Interviewer: The target is a YbjN domain-containing protein from Alphaproteobacteria: MAPSQNQHDILLGDPIELVTRFVTNQDWLLQRRAENAVLVEVPGKWCDYQLAVTWQHNEEAMQVTCRIDVRCENDRMGDIALLAALLNQQIFMGHLALDIGTGELELRHTLPLRGAGGATPEQIEDVVDIMLGECEHCFPAIYQVAQGALSANDAAAAVMFTTEGEA

The starting binder is a nanobody: EVQLVESGGGVVQPGGSLRLSCAASGFTFKNHAMSWVRQAPGKGPEWVSSISKDEDGTMYADSVKGRFTISRDNSKNTLYLQMNSLRPEDTALYYCAKDFISRSSFGRSSQGTLVTVSS

Predicted starting complex, target first:
């Protein structure tokens, strides 16, 4: 079935194919493409983000993760965990997840699509753009807390000040 | 192969100034954030400062804020650290680092440049 059979304003498609098309149009580095997954390296102001999009067949949901290129050492793990908790109160889309075993931090979001028949290009664009924006906004706080240069409370306060300007 | 070569270290009196340079090669310098890290004798590495890819974002450790200035020249593939009002506590081996830094990654790609602040 071709997606163009739908003559209405909204064109639904395969989420993985839509993500692939979107990231290709952005000239981002497509590192891996499989039937149910896409892995992309996205340039940011401070670091390159690893964006992973997977289709979860059983749940009929698209899972998006954006790995932030900061590895937290054991002596900073508590402060980073507190920072993540504080930032998660303010993040519009997704949540920060800390892997205690590796010290790696990522933003995660799951878009359920059961019953929808696919996703729109606008849904794909919005999820990816908003999550990357959240990662960029939080990066200086995450990095400085990981380095021991700033407390979690002070770092979260700095981020909250700048988020008051968002719609 | 990534190569980072630090220079500009030396012996200065307290209150003096030094300018460190880091010459980078083997990668597209403008596409990476850069950092300065220092290691005092007998201590672990300490992050000093970082600068974004586009030069507009800077971060400083509280211990150096107001005294040190990080900068970069992407046309010359060079990172700089201007150090003013130097103190004996600033005595350390200074390294530059490519990208995000963690303490476990410091010192692996360069020899550093020694700064000694003494009377």
């Amino acid at each position: 079935m071709a997606p163009s059979q739908n003559q209405h304003d909204i064109l639904l498609g395969d989420p993985i194919e839509l993500v692939t098309r979107f990231v290709t149009n952005q000239d981002w580095l497509l590192q891996r493409r499989a039937e149910n997954a896409v892995l992309v390296e996205v340039p940011g102001k401070w670091c390159d983000y690893q964006l992973a999009v997977t289709w979860q067949h059983n749940e009929e949901a698209m899972q998006v993760t954006c790995r932030i290129d900061v590895r937290c050492e054991n002596d900073r793990m508590g402060d980073i965990a507190l920072l993540a908790a504080l930032l998660n109160q303010q993040i519009f889309m997704g949540h920060l997840a800390l892997d205690i075993g590796t010290g790696e931090l990522e933003l995660r979001h799951t878009l359920p699509l059961r019953g929808a028949g696919g996703a729109t290009p606008e849904q794909i664009e919005d999820v990816v753009d908003i999550m990357l924006g959240e990662c960029e906004h939080c990066f200086p706080a995450i990095y400085q807390v990981a380095q021991g240069a700033l407390s979690a409370n002070d770092a979260a306060a700095a981020v909250m000040f700048t988020t008051e300007g968002e719609a | 192969e990534v190569q980072l070569v630090e220079s500009g270290g030396g012996v200065v009196q307290p209150g003096g100034s030094l300018r460190l340079s880091c010459a980078a090669s083997g990668f597209t310098f403008k596409n990476h954030a850069m950092s300065w890290v220092r290691q005092a004798p007998g201590k672990g590495p300490e992050w000093v400062s970082s600068i974004s890819k586009d030069e507009d974002g800077t971060m400083y450790a509280d211990s150096v804020k107001g005294r040190f200035t990080i900068s970069r020249d992407n046309s010359k593939n060079t990172l700089y650290l201007q150090m003013n009002s130097l103190r004996p506590e600033d005595t350390a081996l200074y390294y530059c680092a490519k990208d995000f830094i963690s303490r476990s990654s410091f010192g692996r790609s360069s020899q550093g440049t020694l700064v000694t602040v003494s009377s």

How does it sit?

Designer: Numbering each chain sequentially, without an antibody scheme, binder Ala33, Ser52 and Met59 gather around Trp46 in a target loop, with binder Lys53 alongside. Binder Trp47, Met59 and Phe100 lean on the target helix bearing Tyr143, while the binder's CDR3 loop reaches target Glu73 and Asp75. All structures and outcomes here are computed, and none is measured.

Interviewer: Is the nanobody a worse binder after the mutation S52W?

Designer: Yes, it is predicted to bind far worse. Ser52, in the CDR2 loop, fits against target Lys45 and Trp46, and with tryptophan there is no reliable binding pose. The large ring probably lacks room. Serine stays.

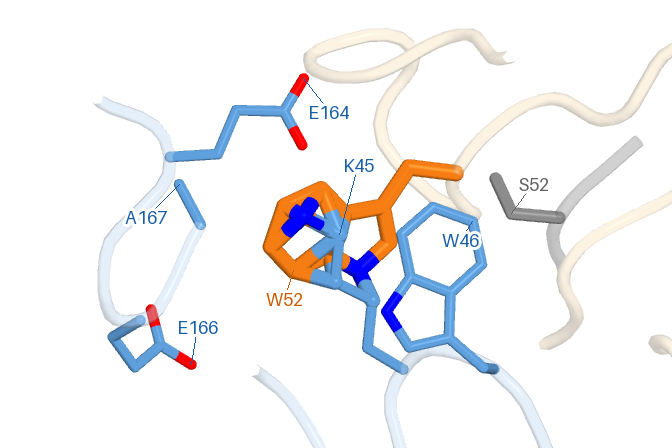
S52W near target Lys45 and Trp46, with the old side chain gray, the new one orange and target residues blue. Only one of the repeated predictions is pictured each time, with dashes for its possible hydrogen bonds; the text goes by what most predictions agree on, which may be fewer bonds.

Interviewer: Is the K53W variant affinity-enhancing, affinity-reducing or neutral?

Designer: Strongly affinity-reducing in the prediction, so it is dropped. Lys53 forms a salt bridge with target Asp48 and hydrogen bonds to the backbone of target Gly44 and Lys45. Tryptophan cannot supply the positive charge, which may be why the variant has no dependable placement.

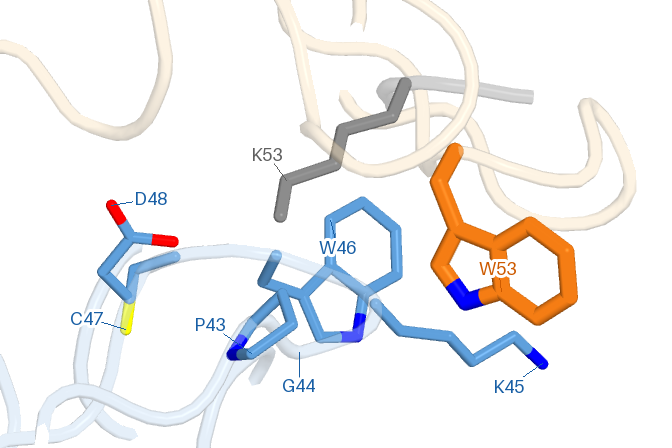
K53W beside target Gly44, Lys45 and Asp48.

Interviewer: How would you classify the effect of I51L on affinity?

Designer: Neutral, as modelled. Either side chain only grazes target Trp46, so shifting the branch point seems to matter little. Ile51 remains.

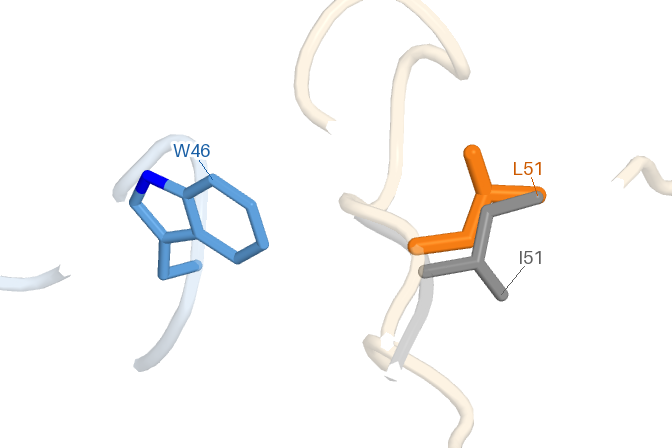
I51L with target Trp46.

Interviewer: Does K53G make a worse binder than the working design?

Designer: Yes, predicted binding is far worse, with no convincing pose, and lysine is retained. Glycine could in principle keep the backbone bond to target Lys45, but has nothing to offer target Asp48. That suggests bulk alone does not explain the tryptophan result at this position.

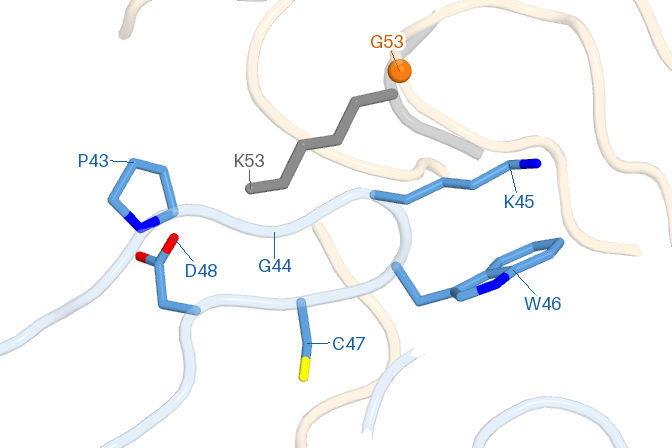
K53G and the target stretch from Pro43 to Asp48.

Interviewer: Which class does the S52A variant fall into?

Designer: Neutral for predicted affinity, so Ser52 stays. Alanine rests against target Lys45 and Trp46 just as serine does. Taken with S52W, this implies that small size matters more than the hydroxyl.

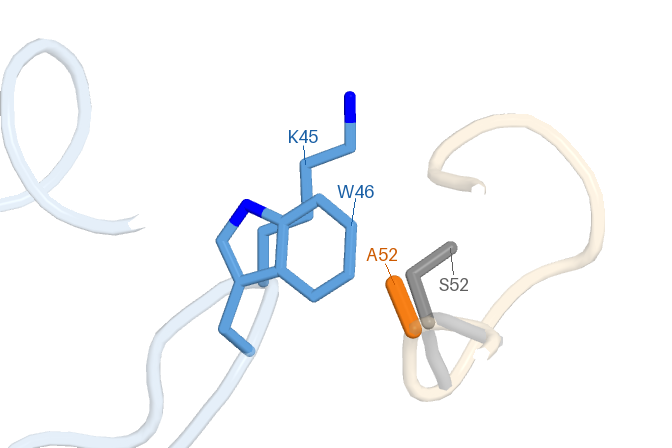
S52A beside target Lys45 and Trp46.

Interviewer: Is M59N enhancing, neutral or detrimental?

Designer: Severely detrimental to computed affinity. Met59, at the edge of CDR2, spans target Trp46 and the helix residues Pro140, Tyr143 and Gln144. The variant cannot be placed with confidence, plausibly because short, polar asparagine fills this largely hydrophobic space poorly. Methionine is kept.

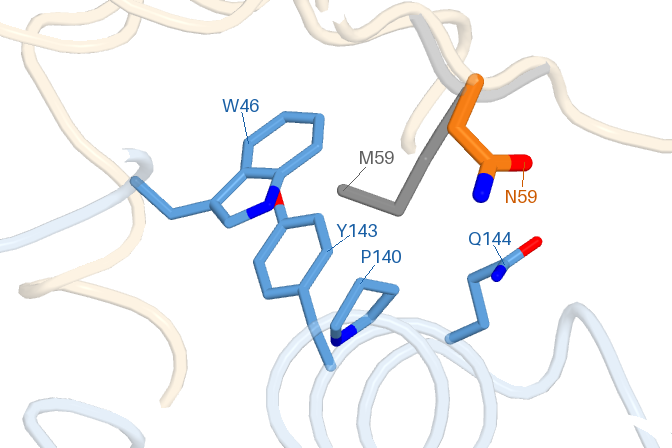
M59N laid onto the earlier design's pose, with target Trp46, Pro140, Tyr143 and Gln144.

Interviewer: Is binding worse after K53Y?

Designer: Yes, it is expected to be far worse, and Lys53 stays. No trustworthy pose emerges. Tyrosine can donate a hydrogen bond, but apparently that cannot replace a flexible, charged side chain pairing with target Asp48.

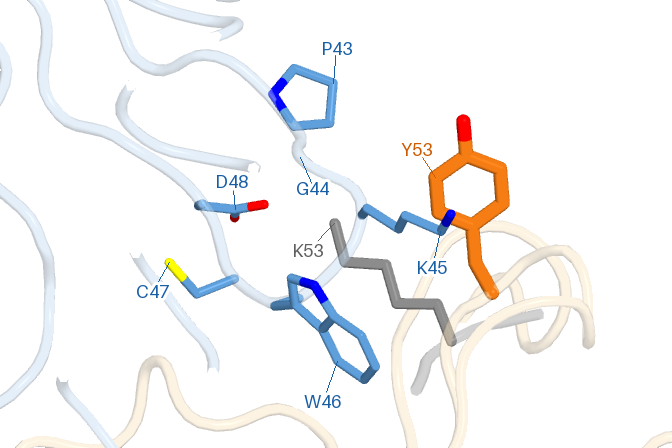
K53Y with target Gly44, Lys45 and Asp48.

Interviewer: How do you classify the F100L variant?

Designer: Affinity-enhancing, by prediction. In CDR3, Phe100 lies against target Tyr143, whereas leucine also reaches target Trp46 and Phe139. A branched aliphatic group may fit among those rings more easily than another flat ring. Binder Asp54 also gains contact with target Lys45. F100L joins the working design.

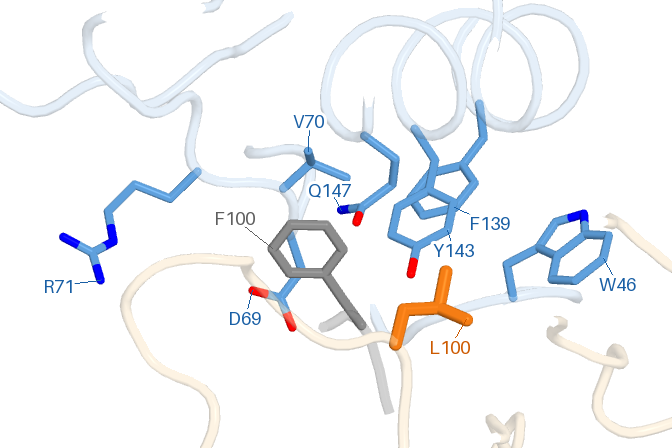
F100L among target Trp46, Phe139 and Tyr143.

Interviewer: What effect does T58Y have on affinity?

Designer: A neutral one, computationally. Thr58 in CDR2 only brushes target Trp46, and tyrosine does no more despite its size. The mutation is set aside.

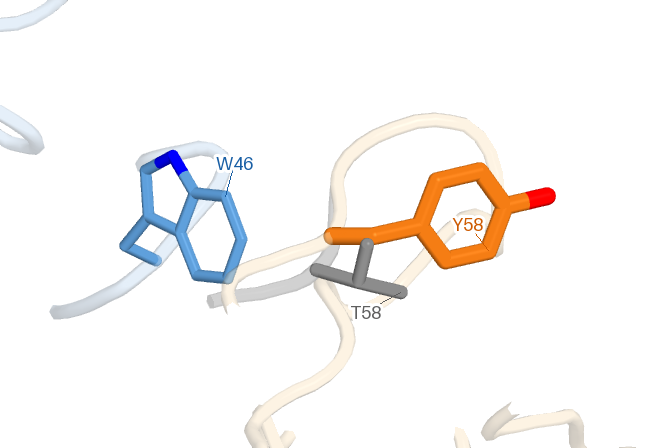
T58Y near target Trp46.

Interviewer: Does the nanobody bind worse with D54G?

Designer: No, it is predicted to bind about the same. Asp54 touches target Lys45, while glycine makes no lasting contact, so that interaction looks dispensable. The working design keeps aspartate.

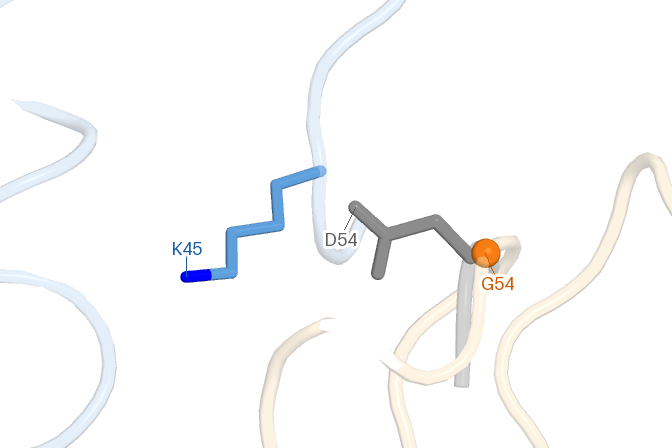
D54G with target Lys45.

Interviewer: Is the M59L variant affinity-enhancing, affinity-reducing or neutral?

Designer: Neutral in the model, and Met59 remains. Leucine preserves the contacts with target Trp46, Pro140, Tyr143 and Gln144. Since it is close to asparagine in shape, the contrast points to hydrophobic character as the requirement.

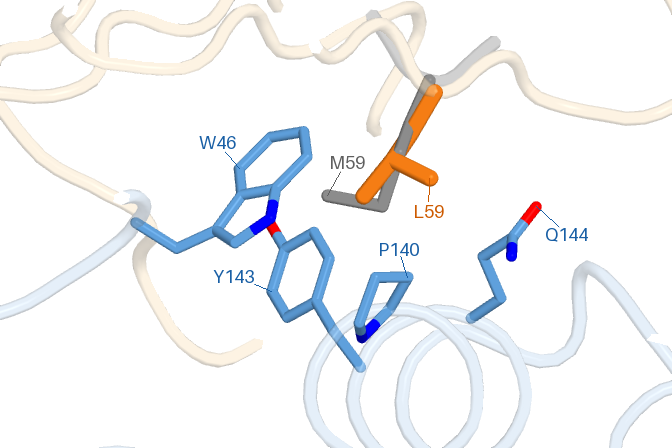
M59L among target Trp46, Pro140, Tyr143 and Gln144.

Interviewer: How would you class the effect of S104D?

Designer: Predicted to be neutral, so it is not adopted. Ser104 in CDR3 lies against target Glu73 and hydrogen bonds to it through its own backbone. Aspartate instead puts a negative charge near that glutamate. One might expect a penalty, and the contacts do not explain its absence.

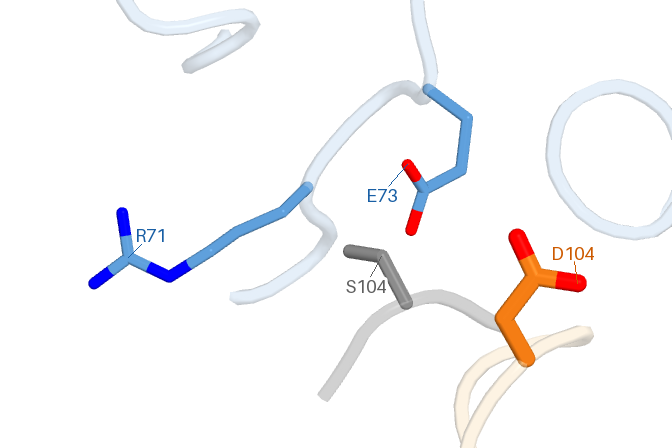
S104D beside target Arg71 and Glu73.

Interviewer: Is S104G worse than the working design?

Designer: No, modelled binding is about the same. Glycine gives up serine's hold on target Glu73 and makes no consistent contact, suggesting that this position contributes little in the present setting. Serine stays.

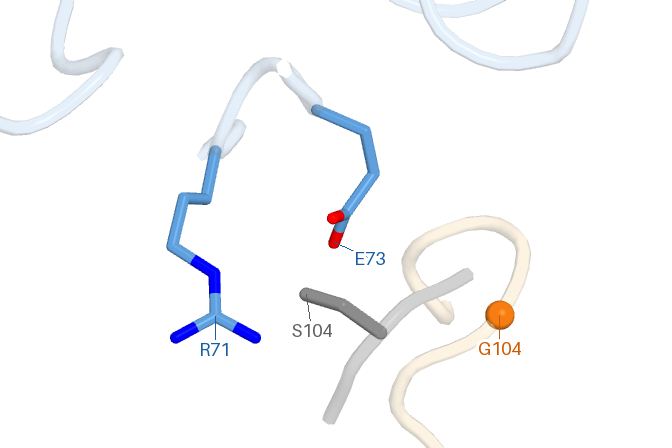
S104G beside target Arg71 and Glu73.

Interviewer: Where does the I101K variant fall?

Designer: It is predicted to be affinity-enhancing, and is carried forward. In this design, both isoleucine and lysine hydrogen bond through their backbone to target Tyr143 and Gln147, so the local contacts do not explain the gain. Elsewhere, a close approach of positive charges between binder Arg103 and target Arg76 disappears. The benefit could therefore be indirect, through a small adjustment of CDR3.

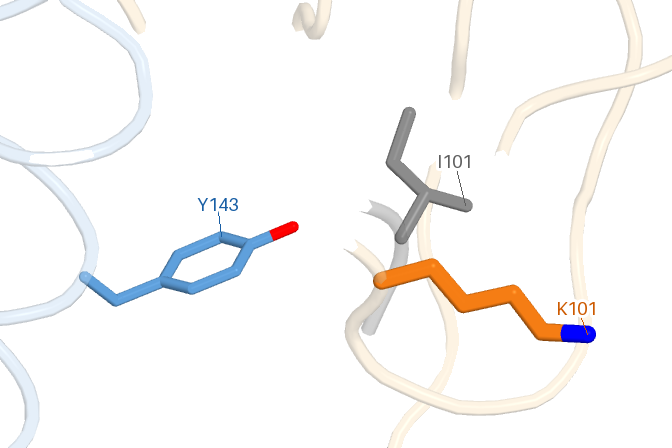
I101K with target Tyr143.

Interviewer: Is L100M enhancing, neutral or detrimental?

Designer: Neutral for computed affinity. Methionine meets target Trp46, Phe139 and Tyr143 as leucine does, and binder Arg103 picks up contact with target Glu73 without evident benefit. Either nonaromatic hydrophobic side chain seems to suit the site. Leu100 is retained.

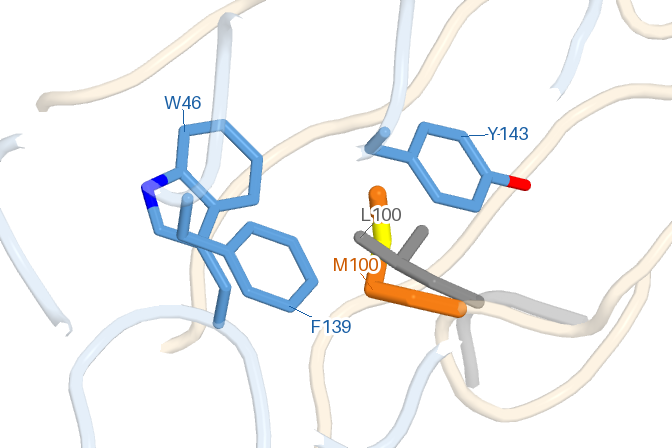
L100M among target Trp46, Phe139 and Tyr143.

Interviewer: Is the binder worse after S105D?

Designer: No, it is predicted to bind better. Ser105 has no persistent partner on the target, but aspartate forms a salt bridge with target Arg71. Binder Ser102 and Ser104 also gain hydrogen bonds to that arginine, so the charge pair may help organize this part of CDR3. The mutation is kept.

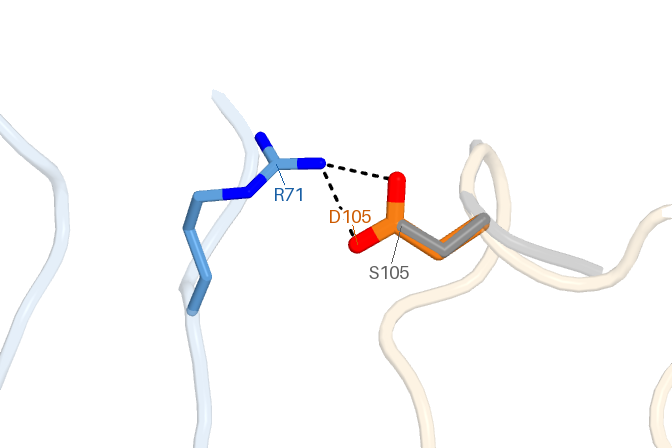
S105D with target Arg71.

Interviewer: Which design ranks highest overall?

Designer: The one combining F100L, I101K and S105D: EVQLVESGGGVVQPGGSLRLSCAASGFTFKNHAMSWVRQAPGKGPEWVSSISKDEDGTMYADSVKGRFTISRDNSKNTLYLQMNSLRPEDTALYYCAKDLKSRSDFGRSSQGTLVTVSS

It is predicted to bind far better than the start, and its interface is modelled with confidence.

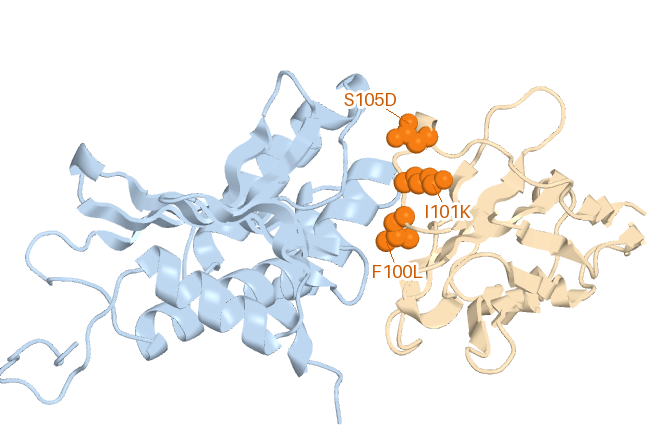
The whole final complex, with the target pale blue, the binder pale orange and side chains differing from the start as orange spheres.

Interviewer: What does this target want from a binder?

Designer: Around the target's Trp46 loop, the predictions favor a small residue at binder position 52 and lysine at 53, facing target Asp48. Between that loop and the Tyr143 helix, they favor leucine or methionine at binder positions 59 and 100. In CDR3 they also prefer aspartate at 105, paired with target Arg71, and lysine at 101, for less certain reasons.

Binder positions 51, 54, 58 and 104 tolerate the mutations tried, though those at 104 precede its bond to target Arg71. The predictions argue against a bulky ring at 52, trading Lys53 for an aromatic residue or glycine, and a short polar side chain at 59.